# A nanobody interface with an Aha1-like domain

The target is an *Echinicola* protein containing an Activator of Hsp90 ATPase homologue 1/2-like C-terminal domain: MESIEHINYIKAPAEKVYQVLTSEEGLGNVWTKKLKVKPEIGFVNEFDFDEGYITKFKTVELEENDKIVWECVASDEEWIGTKVSFELTDKENVTTVILKHFDWRARTNFYRWCNYNWGMFLYRLKHYCEN

The starting binder is a nanobody (VHH): QVQLQESGGGLVQPGGSLRLSCAASGRIPSDLDMSWFRQAPGKEREFVAVADREFGFTFYADSVQGRFTVSRDDAKNTVYLQMNSLKPEDTAVYYCAIIRSTMNRIRVYYWGQGTQVTVSA

Modelled complex:
Amino acid sequence: MESIEHINYIKAPAEKVYQVLTSEEGLGNVWTKKLKVKPEIGFVNEFDFDEGYITKFKTVELEENDKIVWECVASDEEWIGTKVSFELTDKENVTTVILKHFDWRARTNFYRWCNYNWGMFLYRLKHYCEN
Amino acid sequence: QVQLQESGGGLVQPGGSLRLSCAASGRIPSDLDMSWFRQAPGKEREFVAVADREFGFTFYADSVQGRFTVSRDDAKNTVYLQMNSLKPEDTAVYYCAIIRSTMNRIRVYYWGQGTQVTVSA
């Protein structure tokens, strides 16, 4: 099983970073415009990345201001069954975000594309939280 | 209403270099990027490179990583592809494209006319 992993340092409290990652307003400004999100274990979040192609992530773990884990239940075949986690550590008003997109079956060209875009996602998240 | 014009293609020997340019006429929507694709004889059109307009990051197909460099000039609405260490397998029609990149999709909105690159001894 393969894992995409990224680290970023955001000059904002973990509370703000967590709020952005768990709200329609926050994710709507950093990820995709058409979405349905609710910070609730078992809730199936929906993201429209491309004109009605809906990706569904079920929230499987949620620790306020600390950790979020999603499981992909509908999307591209390579994504189904993979998990996305955000782990937040707040130290001196800088939040360290560790992002993982794990349980990939192989390092495909699609995997490489997603790895690039997860890096871009964290950069947008940093910009949004700090400004 | 965006038109794309590629230039700089030609015939080159293995190991040689070429620089492609693509100028866009009209405004490119802020959420779109300029990119390069190519189509070798008998093959499907494939992604080559993109330069992200938001942060300036670049992404390359595995087959060209380390040999090709994409860059852009925002003032001129122009993207460049510097191709070094060219190989016969790089022979293709190279297309400029205007794309939207999402987490799991590339959508092409506009294609250029294409420019031929031929690498032969």

Numbering runs sequentially along each chain, not by an antibody scheme. The binder's CDR2 lies along a helical stretch of the target, from Arg112 to His127. Its CDR3 reaches a cluster of target aromatics, including Trp31, Phe49, Trp79 and Trp118, bordered by the acidic Asp50, Glu51 and Asp76.

All structures and binding effects here are computed, and none has been measured. Each step is compared with the baseline, the best design up to that point.

## The CDR3 tip and the CDR2 face

Step 1 is Met103→Ser. The binder's methionine nestles among target Trp31, Phe49, Trp79, Asn117 and Trp118. Predicted binding is reduced, and the starting design remains the baseline. Serine only grazes target Asn117, and the neighboring binder Thr102 loses its hold on target Phe49 and Trp113. A short polar side chain probably leaves empty an aromatic pocket that the long, flexible methionine fills.

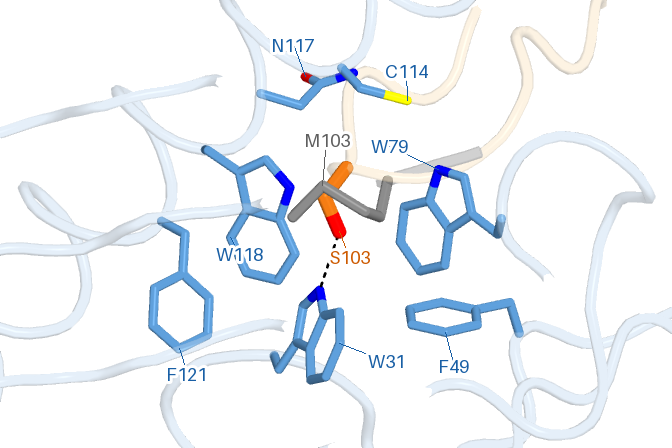
Met103→Ser among target Trp31, Phe49, Trp79, Asn117 and Trp118, with the old side chain gray, the new one orange and target residues blue. Throughout, dashed lines are the polar contacts of just the one model drawn; the text follows the consensus of the predictions, so the two can differ.

Step 2, Asp52→Lys, reverses the charge of a CDR2 residue that rests against target Met120. Predicted binding is essentially unchanged, and the aspartate stays. Lysine reaches target Tyr116 as well as Met120, and binder Arg100 gains salt bridges to target Asp50 and Glu51. However, binder Phe55 slips off target Met120 and Arg124, so gains and losses may cancel.

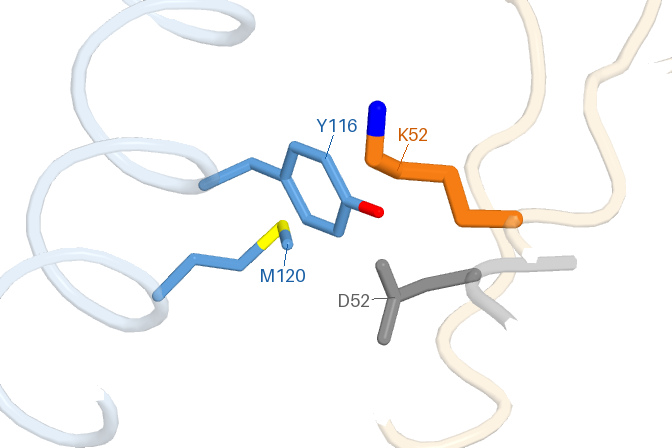
Asp52→Lys beside target Tyr116 and Met120.

Step 3 combines Phe57→Leu/Thr102→Asn. The phenylalanine lies on target Met120 and Tyr123, while the threonine touches target Phe49 and makes a backbone hydrogen bond to Trp113. The variant is a poorer predicted binder and is set aside. Both new residues keep these contacts, and asparagine adds a hydrogen bond to the backbone of target Phe49. Binder Arg105 loses its salt bridge to target Asp76, which may contribute, but the cost cannot be assigned to either substitution.

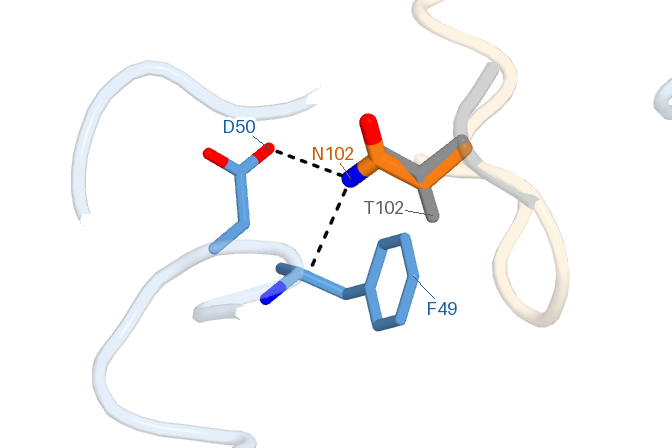
Thr102→Asn near target Phe49 and Asp50.

In step 4, Phe59→Arg replaces a CDR2 ring that sits against target Arg112, Trp113 and Tyr116. Predicted affinity falls sharply, and the phenylalanine is kept. No reliable bound arrangement emerges. Arginine plausibly gives up the aromatic packing while bringing a positive charge close to target Arg112.

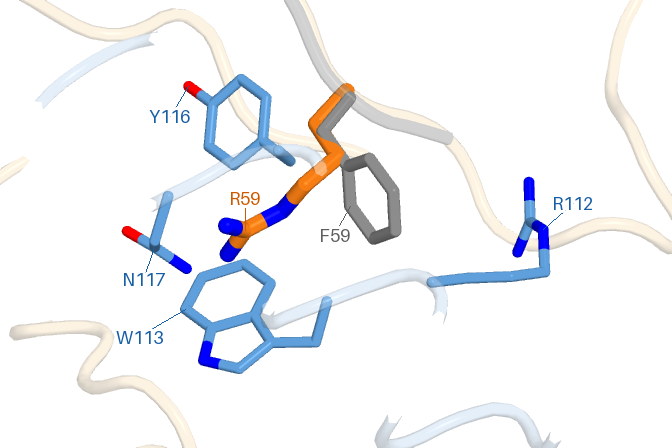
Phe59→Arg, overlaid on the baseline pose, with target Arg112, Trp113 and Tyr116.

Step 5, Asp52→Leu/Thr102→Ile, puts hydrophobic side chains in place of the aspartate by target Met120 and the threonine by target Phe49 and Trp113. The pair is predicted to destabilize the complex severely and is dropped. The model cannot place this binder with confidence, so neither the cause nor the responsible substitution is clear.

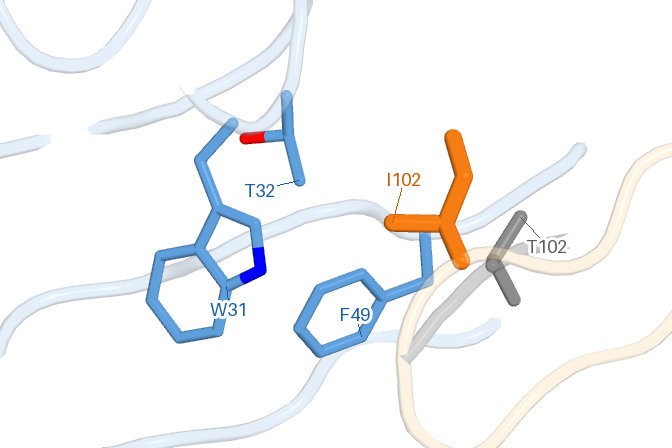
Thr102→Ile near target Trp31, Thr32 and Phe49.

## Position 104 and the acidic rim

Step 6 is Phe57→Leu/Asn104→Lys. Binder Phe57 covers target Met120 and Tyr123, while Asn104 contacts target Phe49, Trp79 and Phe110 and hydrogen-bonds to Thr55 and Asp76. This variant is a better predicted binder and becomes the baseline.

Leucine retains the phenylalanine's partners. Lysine keeps the aromatic contacts, forms salt bridges with target Glu51 and Asp76, and hydrogen-bonds to target Tyr53, Thr55 and Ser75. A hydrocarbon stem ending in a positive charge suits an aromatic surface edged with acids. Lysine is therefore the likelier source of the gain, although neither substitution is tested alone.

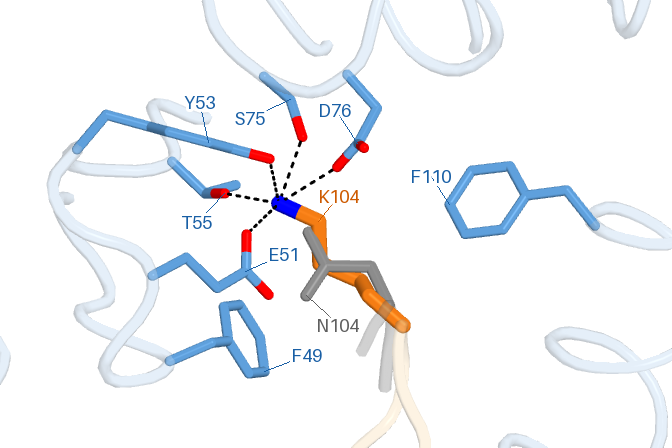
Asn104→Lys among target Phe49, Glu51, Tyr53, Asp76 and Phe110.

Step 7, Lys104→Asp, exchanges that lysine, paired with target Glu51 and Asp76, for a short acid. Predicted binding is greatly reduced, so lysine stays. Aspartate touches only target Phe49, and binder Arg105 loses its hydrogen bond to target Tyr53. Shorter reach and repulsion from the acidic rim probably both matter.

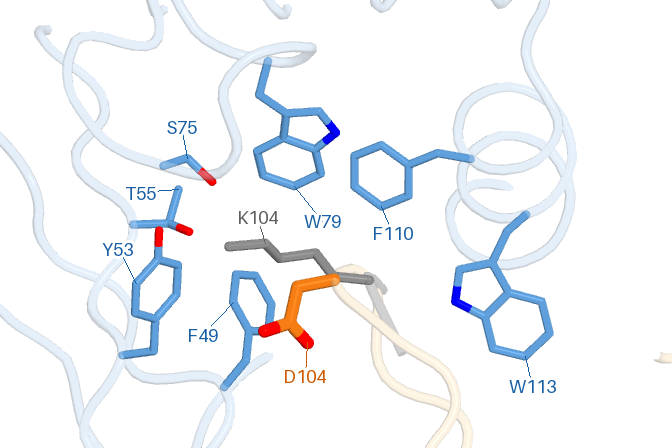
Lys104→Asp with target Phe49, Tyr53, Trp79 and Phe110.

## Contacts near target Arg124 and along CDR3

Step 8 introduces Phe55→Glu/Ser101→Asn. The binder's phenylalanine lies across target Met120, Tyr123 and Arg124, and its serine touches target Trp113. The variant ranks far worse in the prediction and is discarded. It has no dependable pose to inspect. Glutamate could in principle pair with target Arg124, but any such benefit does not rescue this combination.

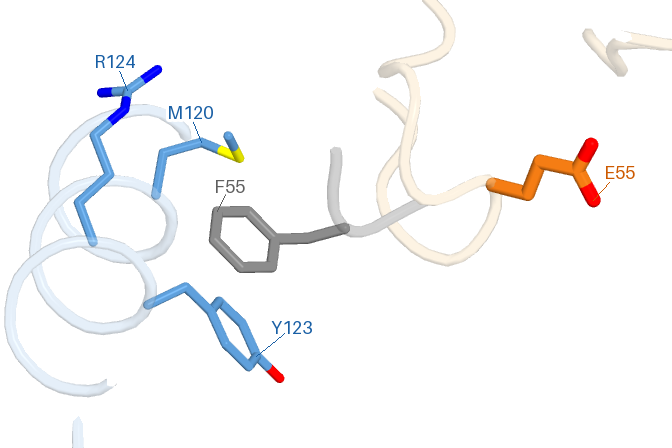
Phe55→Glu, overlaid on the baseline pose, with target Met120, Tyr123 and Arg124.

Step 9 makes the single substitution Phe55→Arg over the same target patch of Met120, Tyr123 and Arg124. Predicted affinity drops steeply, and the baseline stands. Of those partners, arginine keeps only target Arg124, bringing like charges together, and binder Tyr60 loses its backbone hydrogen bond to target Arg112. Repulsion is a likely contributor.

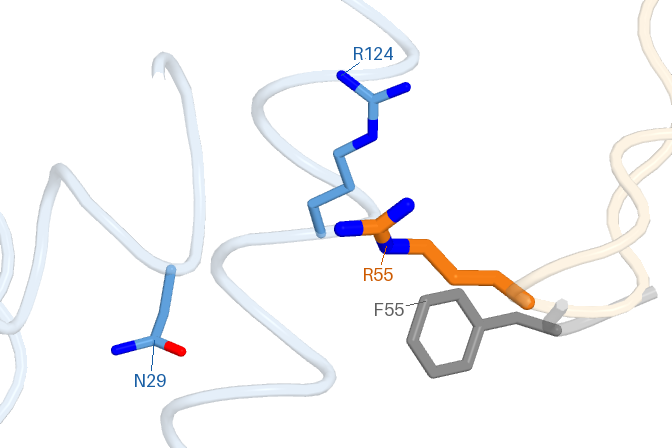
Phe55→Arg near target Asn29 and Arg124, with the baseline binder overlaid on the variant's pose.

Step 10 is Met103→Glu/Arg105→His. The methionine occupies the target's aromatic pocket, while the arginine forms salt bridges with target Glu51 and Asp76 and a hydrogen bond with Tyr53. The result is a much poorer predicted binder, and neither change is kept. No convincing complex is found. Burying a carboxylate among aromatic rings should be costly, and the shorter, mostly neutral histidine is a weak partner for acids, so either could be responsible.

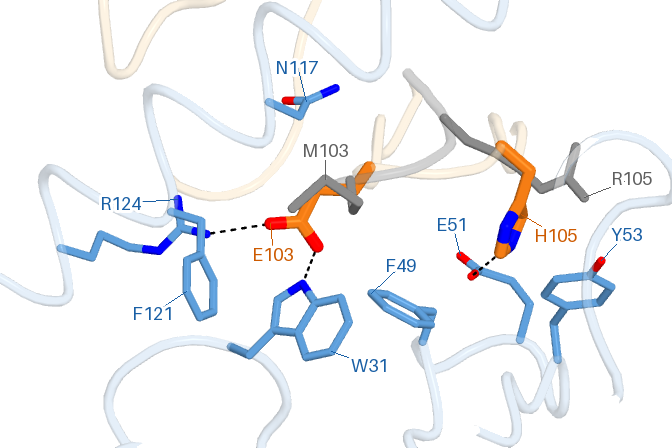
Met103→Glu/Arg105→His with target Trp31, Phe49, Glu51, Tyr53 and Asn117.

## CDR2 against target Met120 and Tyr123

In step 11, Leu57→Tyr returns a ring to a binder position that contacts target Met120 and Tyr123. The substitution is predicted to destabilize the complex strongly, and leucine is retained. Tyrosine keeps both partners and even adds a hydrogen bond to target Tyr123, so the contacts do not explain the loss. Since the starting design accommodates phenylalanine here, the hydroxyl may be the difficulty.

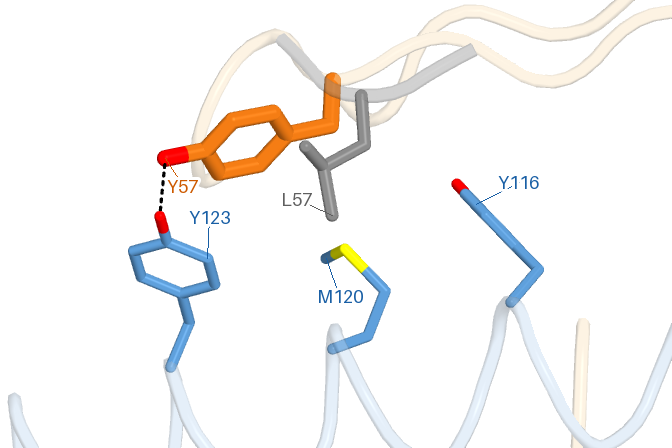
Leu57→Tyr beside target Tyr116, Met120 and Tyr123.

Step 12, Asp52→Asn/Phe55→Gln, places neutral amides where the aspartate meets target Met120 and the phenylalanine meets Met120, Tyr123 and Arg124. Predicted binding is about the same, and the baseline is kept, but the binder shifts on the target. Asparagine touches target Tyr116 and Met120, while glutamine merely brushes target Asn8.

Binder Leu57 leaves target Met120 and Tyr123, whereas binder Ser30 and Asp33 gain hydrogen bonds to target Tyr123 and Tyr116, respectively. These new contacts may compensate, suggesting that a ring at position 55 is dispensable if the binder can settle differently.

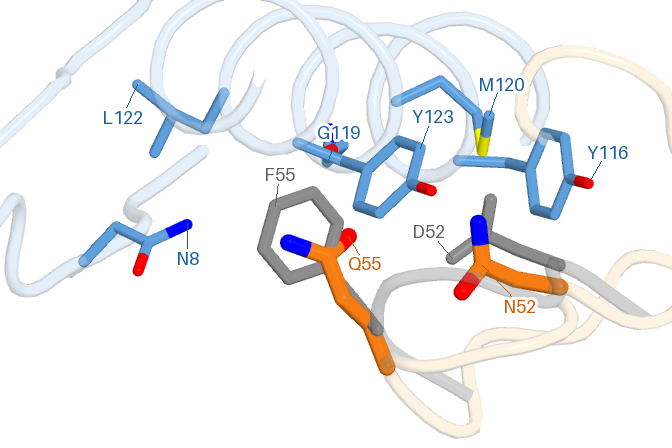
Asp52→Asn/Phe55→Gln with target Asn8, Tyr116, Met120 and Tyr123, the baseline binder overlaid on the variant's pose.

Step 13 makes Asp52→Asn alone, beside target Met120. Predicted affinity holds roughly level, and aspartate stays. Asparagine preserves the same contact. Together with the lysine in step 2, this suggests that a negative charge is not needed here, and that the shift in step 12 depends on the glutamine.

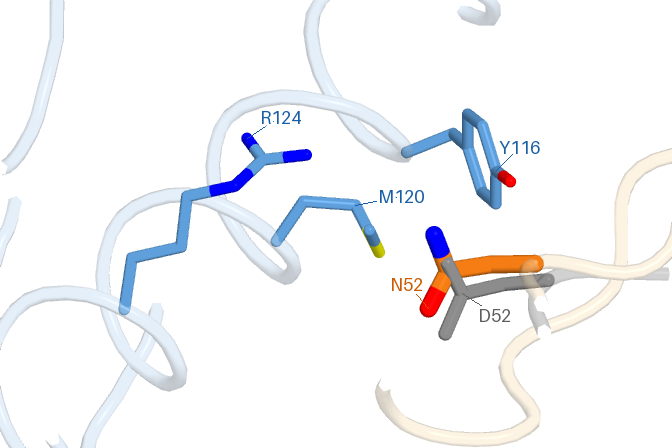
Asp52→Asn near target Tyr116, Met120 and Arg124.

Step 14 pairs Asp52→Glu/Leu57→Ala. Both original residues touch target Met120, and the leucine also reaches Tyr123. Predicted binding is much reduced, and the pair is rejected. The binder's placement is too uncertain to show contacts. Alanine may leave a gap over the target helix, though the longer acid at position 52 could also be at fault.

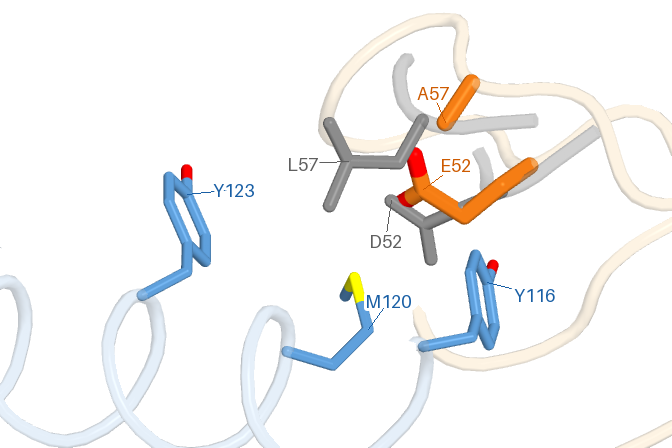
Asp52→Glu/Leu57→Ala with target Tyr116, Met120 and Tyr123.

## Around target Trp113 and Glu51

Step 15 is Thr102→Asp. In the baseline, this binder residue makes a backbone hydrogen bond to target Trp113. Predicted affinity rises, and the variant becomes the baseline.

Aspartate keeps that bond and adds a backbone hydrogen bond to target Asn117. Binder Met103 gains a contact with target Cys114 and a backbone hydrogen bond to Tyr53, and binder Asp62 forms a salt bridge with target Arg112. Binder Lys104, meanwhile, gives up its bonds to target Thr55, Ser75 and Asp76. Because the new hydrogen bonds involve backbone, the benefit may come from reseating the loop.

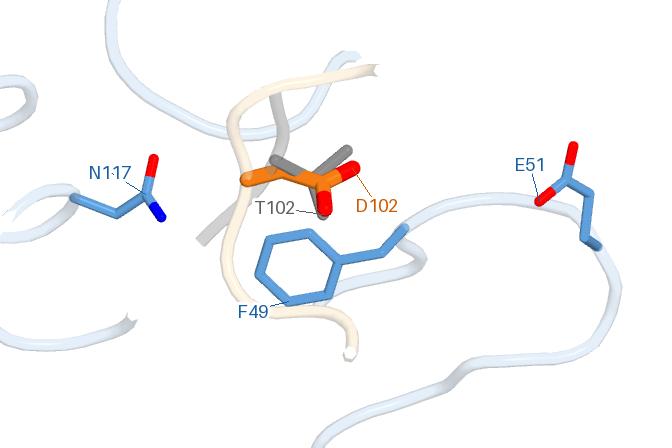
Thr102→Asp near target Phe49, Glu51 and Asn117.

Step 16, Phe59→Gln/Ile106→Thr, makes two hydrophobic binder residues polar. Both contact target Trp113, and the phenylalanine also meets Arg112 and Tyr116. The variant is a far poorer predicted binder and is not carried forward. It yields no trustworthy pose. Loss of nonpolar cover on target Trp113 would fit both this result and step 4, but the two substitutions cannot be separated.

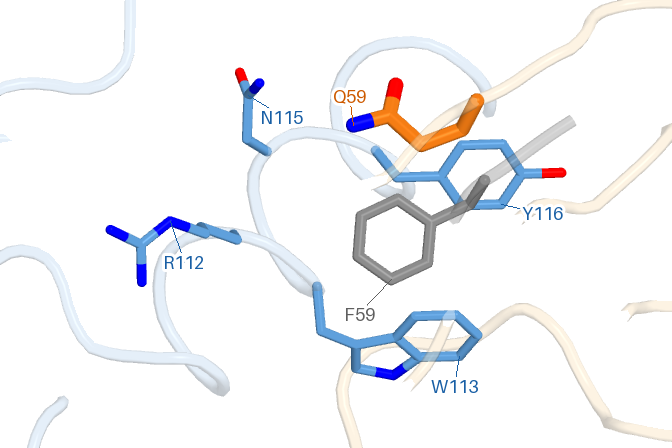
Phe59→Gln with target Arg112, Trp113 and Tyr116.

Step 17 is Ile106→Pro/Tyr109→Lys. The binder's isoleucine rests on target Trp113, and its tyrosine both touches and hydrogen-bonds to target Glu51. The prediction ranks this variant worse, leaving the baseline in place. Proline still contacts target Trp113, and lysine forms a salt bridge with Glu51. However, binder Met103 and Lys104 lose hydrogen bonds to target Tyr53 and Phe49, respectively. Proline may distort the loop, although the lysine's part is unresolved.

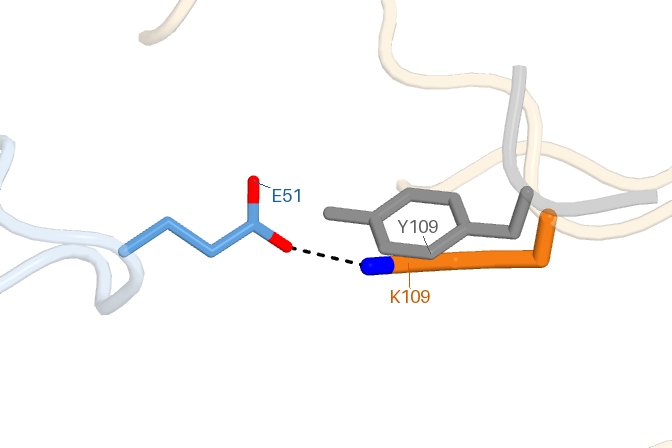
Tyr109→Lys beside target Glu51.

## The whole interface

The best design carries Phe57→Leu/Thr102→Asp/Asn104→Lys, from steps 6 and 15. It is a far better predicted binder than the starting nanobody, and its interface is modelled with confidence.

Its sequence is: QVQLQESGGGLVQPGGSLRLSCAASGRIPSDLDMSWFRQAPGKEREFVAVADREFGLTFYADSVQGRFTVSRDDAKNTVYLQMNSLKPEDTAVYYCAIIRSDMKRIRVYYWGQGTQVTVSA

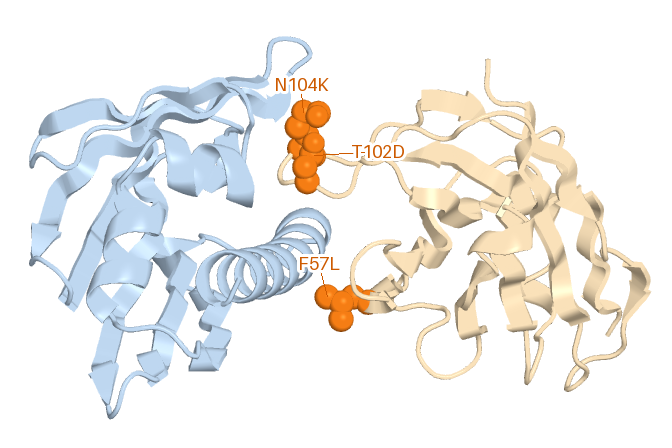
The final complex, with the target pale blue, the binder pale orange and side chains that differ from the start shown as orange spheres.

In CDR3, the predictions favor a long nonpolar side chain, methionine, at binder position 103 to fill the target's aromatic pocket. They favor aspartate at 102, where backbone hydrogen bonds tie the loop to target Trp113 and Asn117. Positive residues suit the acidic rim: in the final model, binder Lys104 pairs with target Glu51, and binder Arg105 with target Asp76 and Glu78.

In CDR2, they favor phenylalanine at 59 against target Arg112, Trp113 and Tyr116, and leucine at 57 over target Tyr116, Met120 and Tyr123. Phenylalanine at 55 suits this pose, although a variant with glutamine there scores similarly in a shifted one. Position 52 accepts aspartate, asparagine or lysine.

The predictions argue against serine at binder position 103, aspartate at 104, arginine at 55 or 59, and tyrosine at 57. The other unfavorable substitutions appear only in pairs, so their individual effects remain uncertain. Overall, the models favor nonpolar cover for the target's helix and pocket, with positive side chains directed toward its acidic rim and away from its arginines.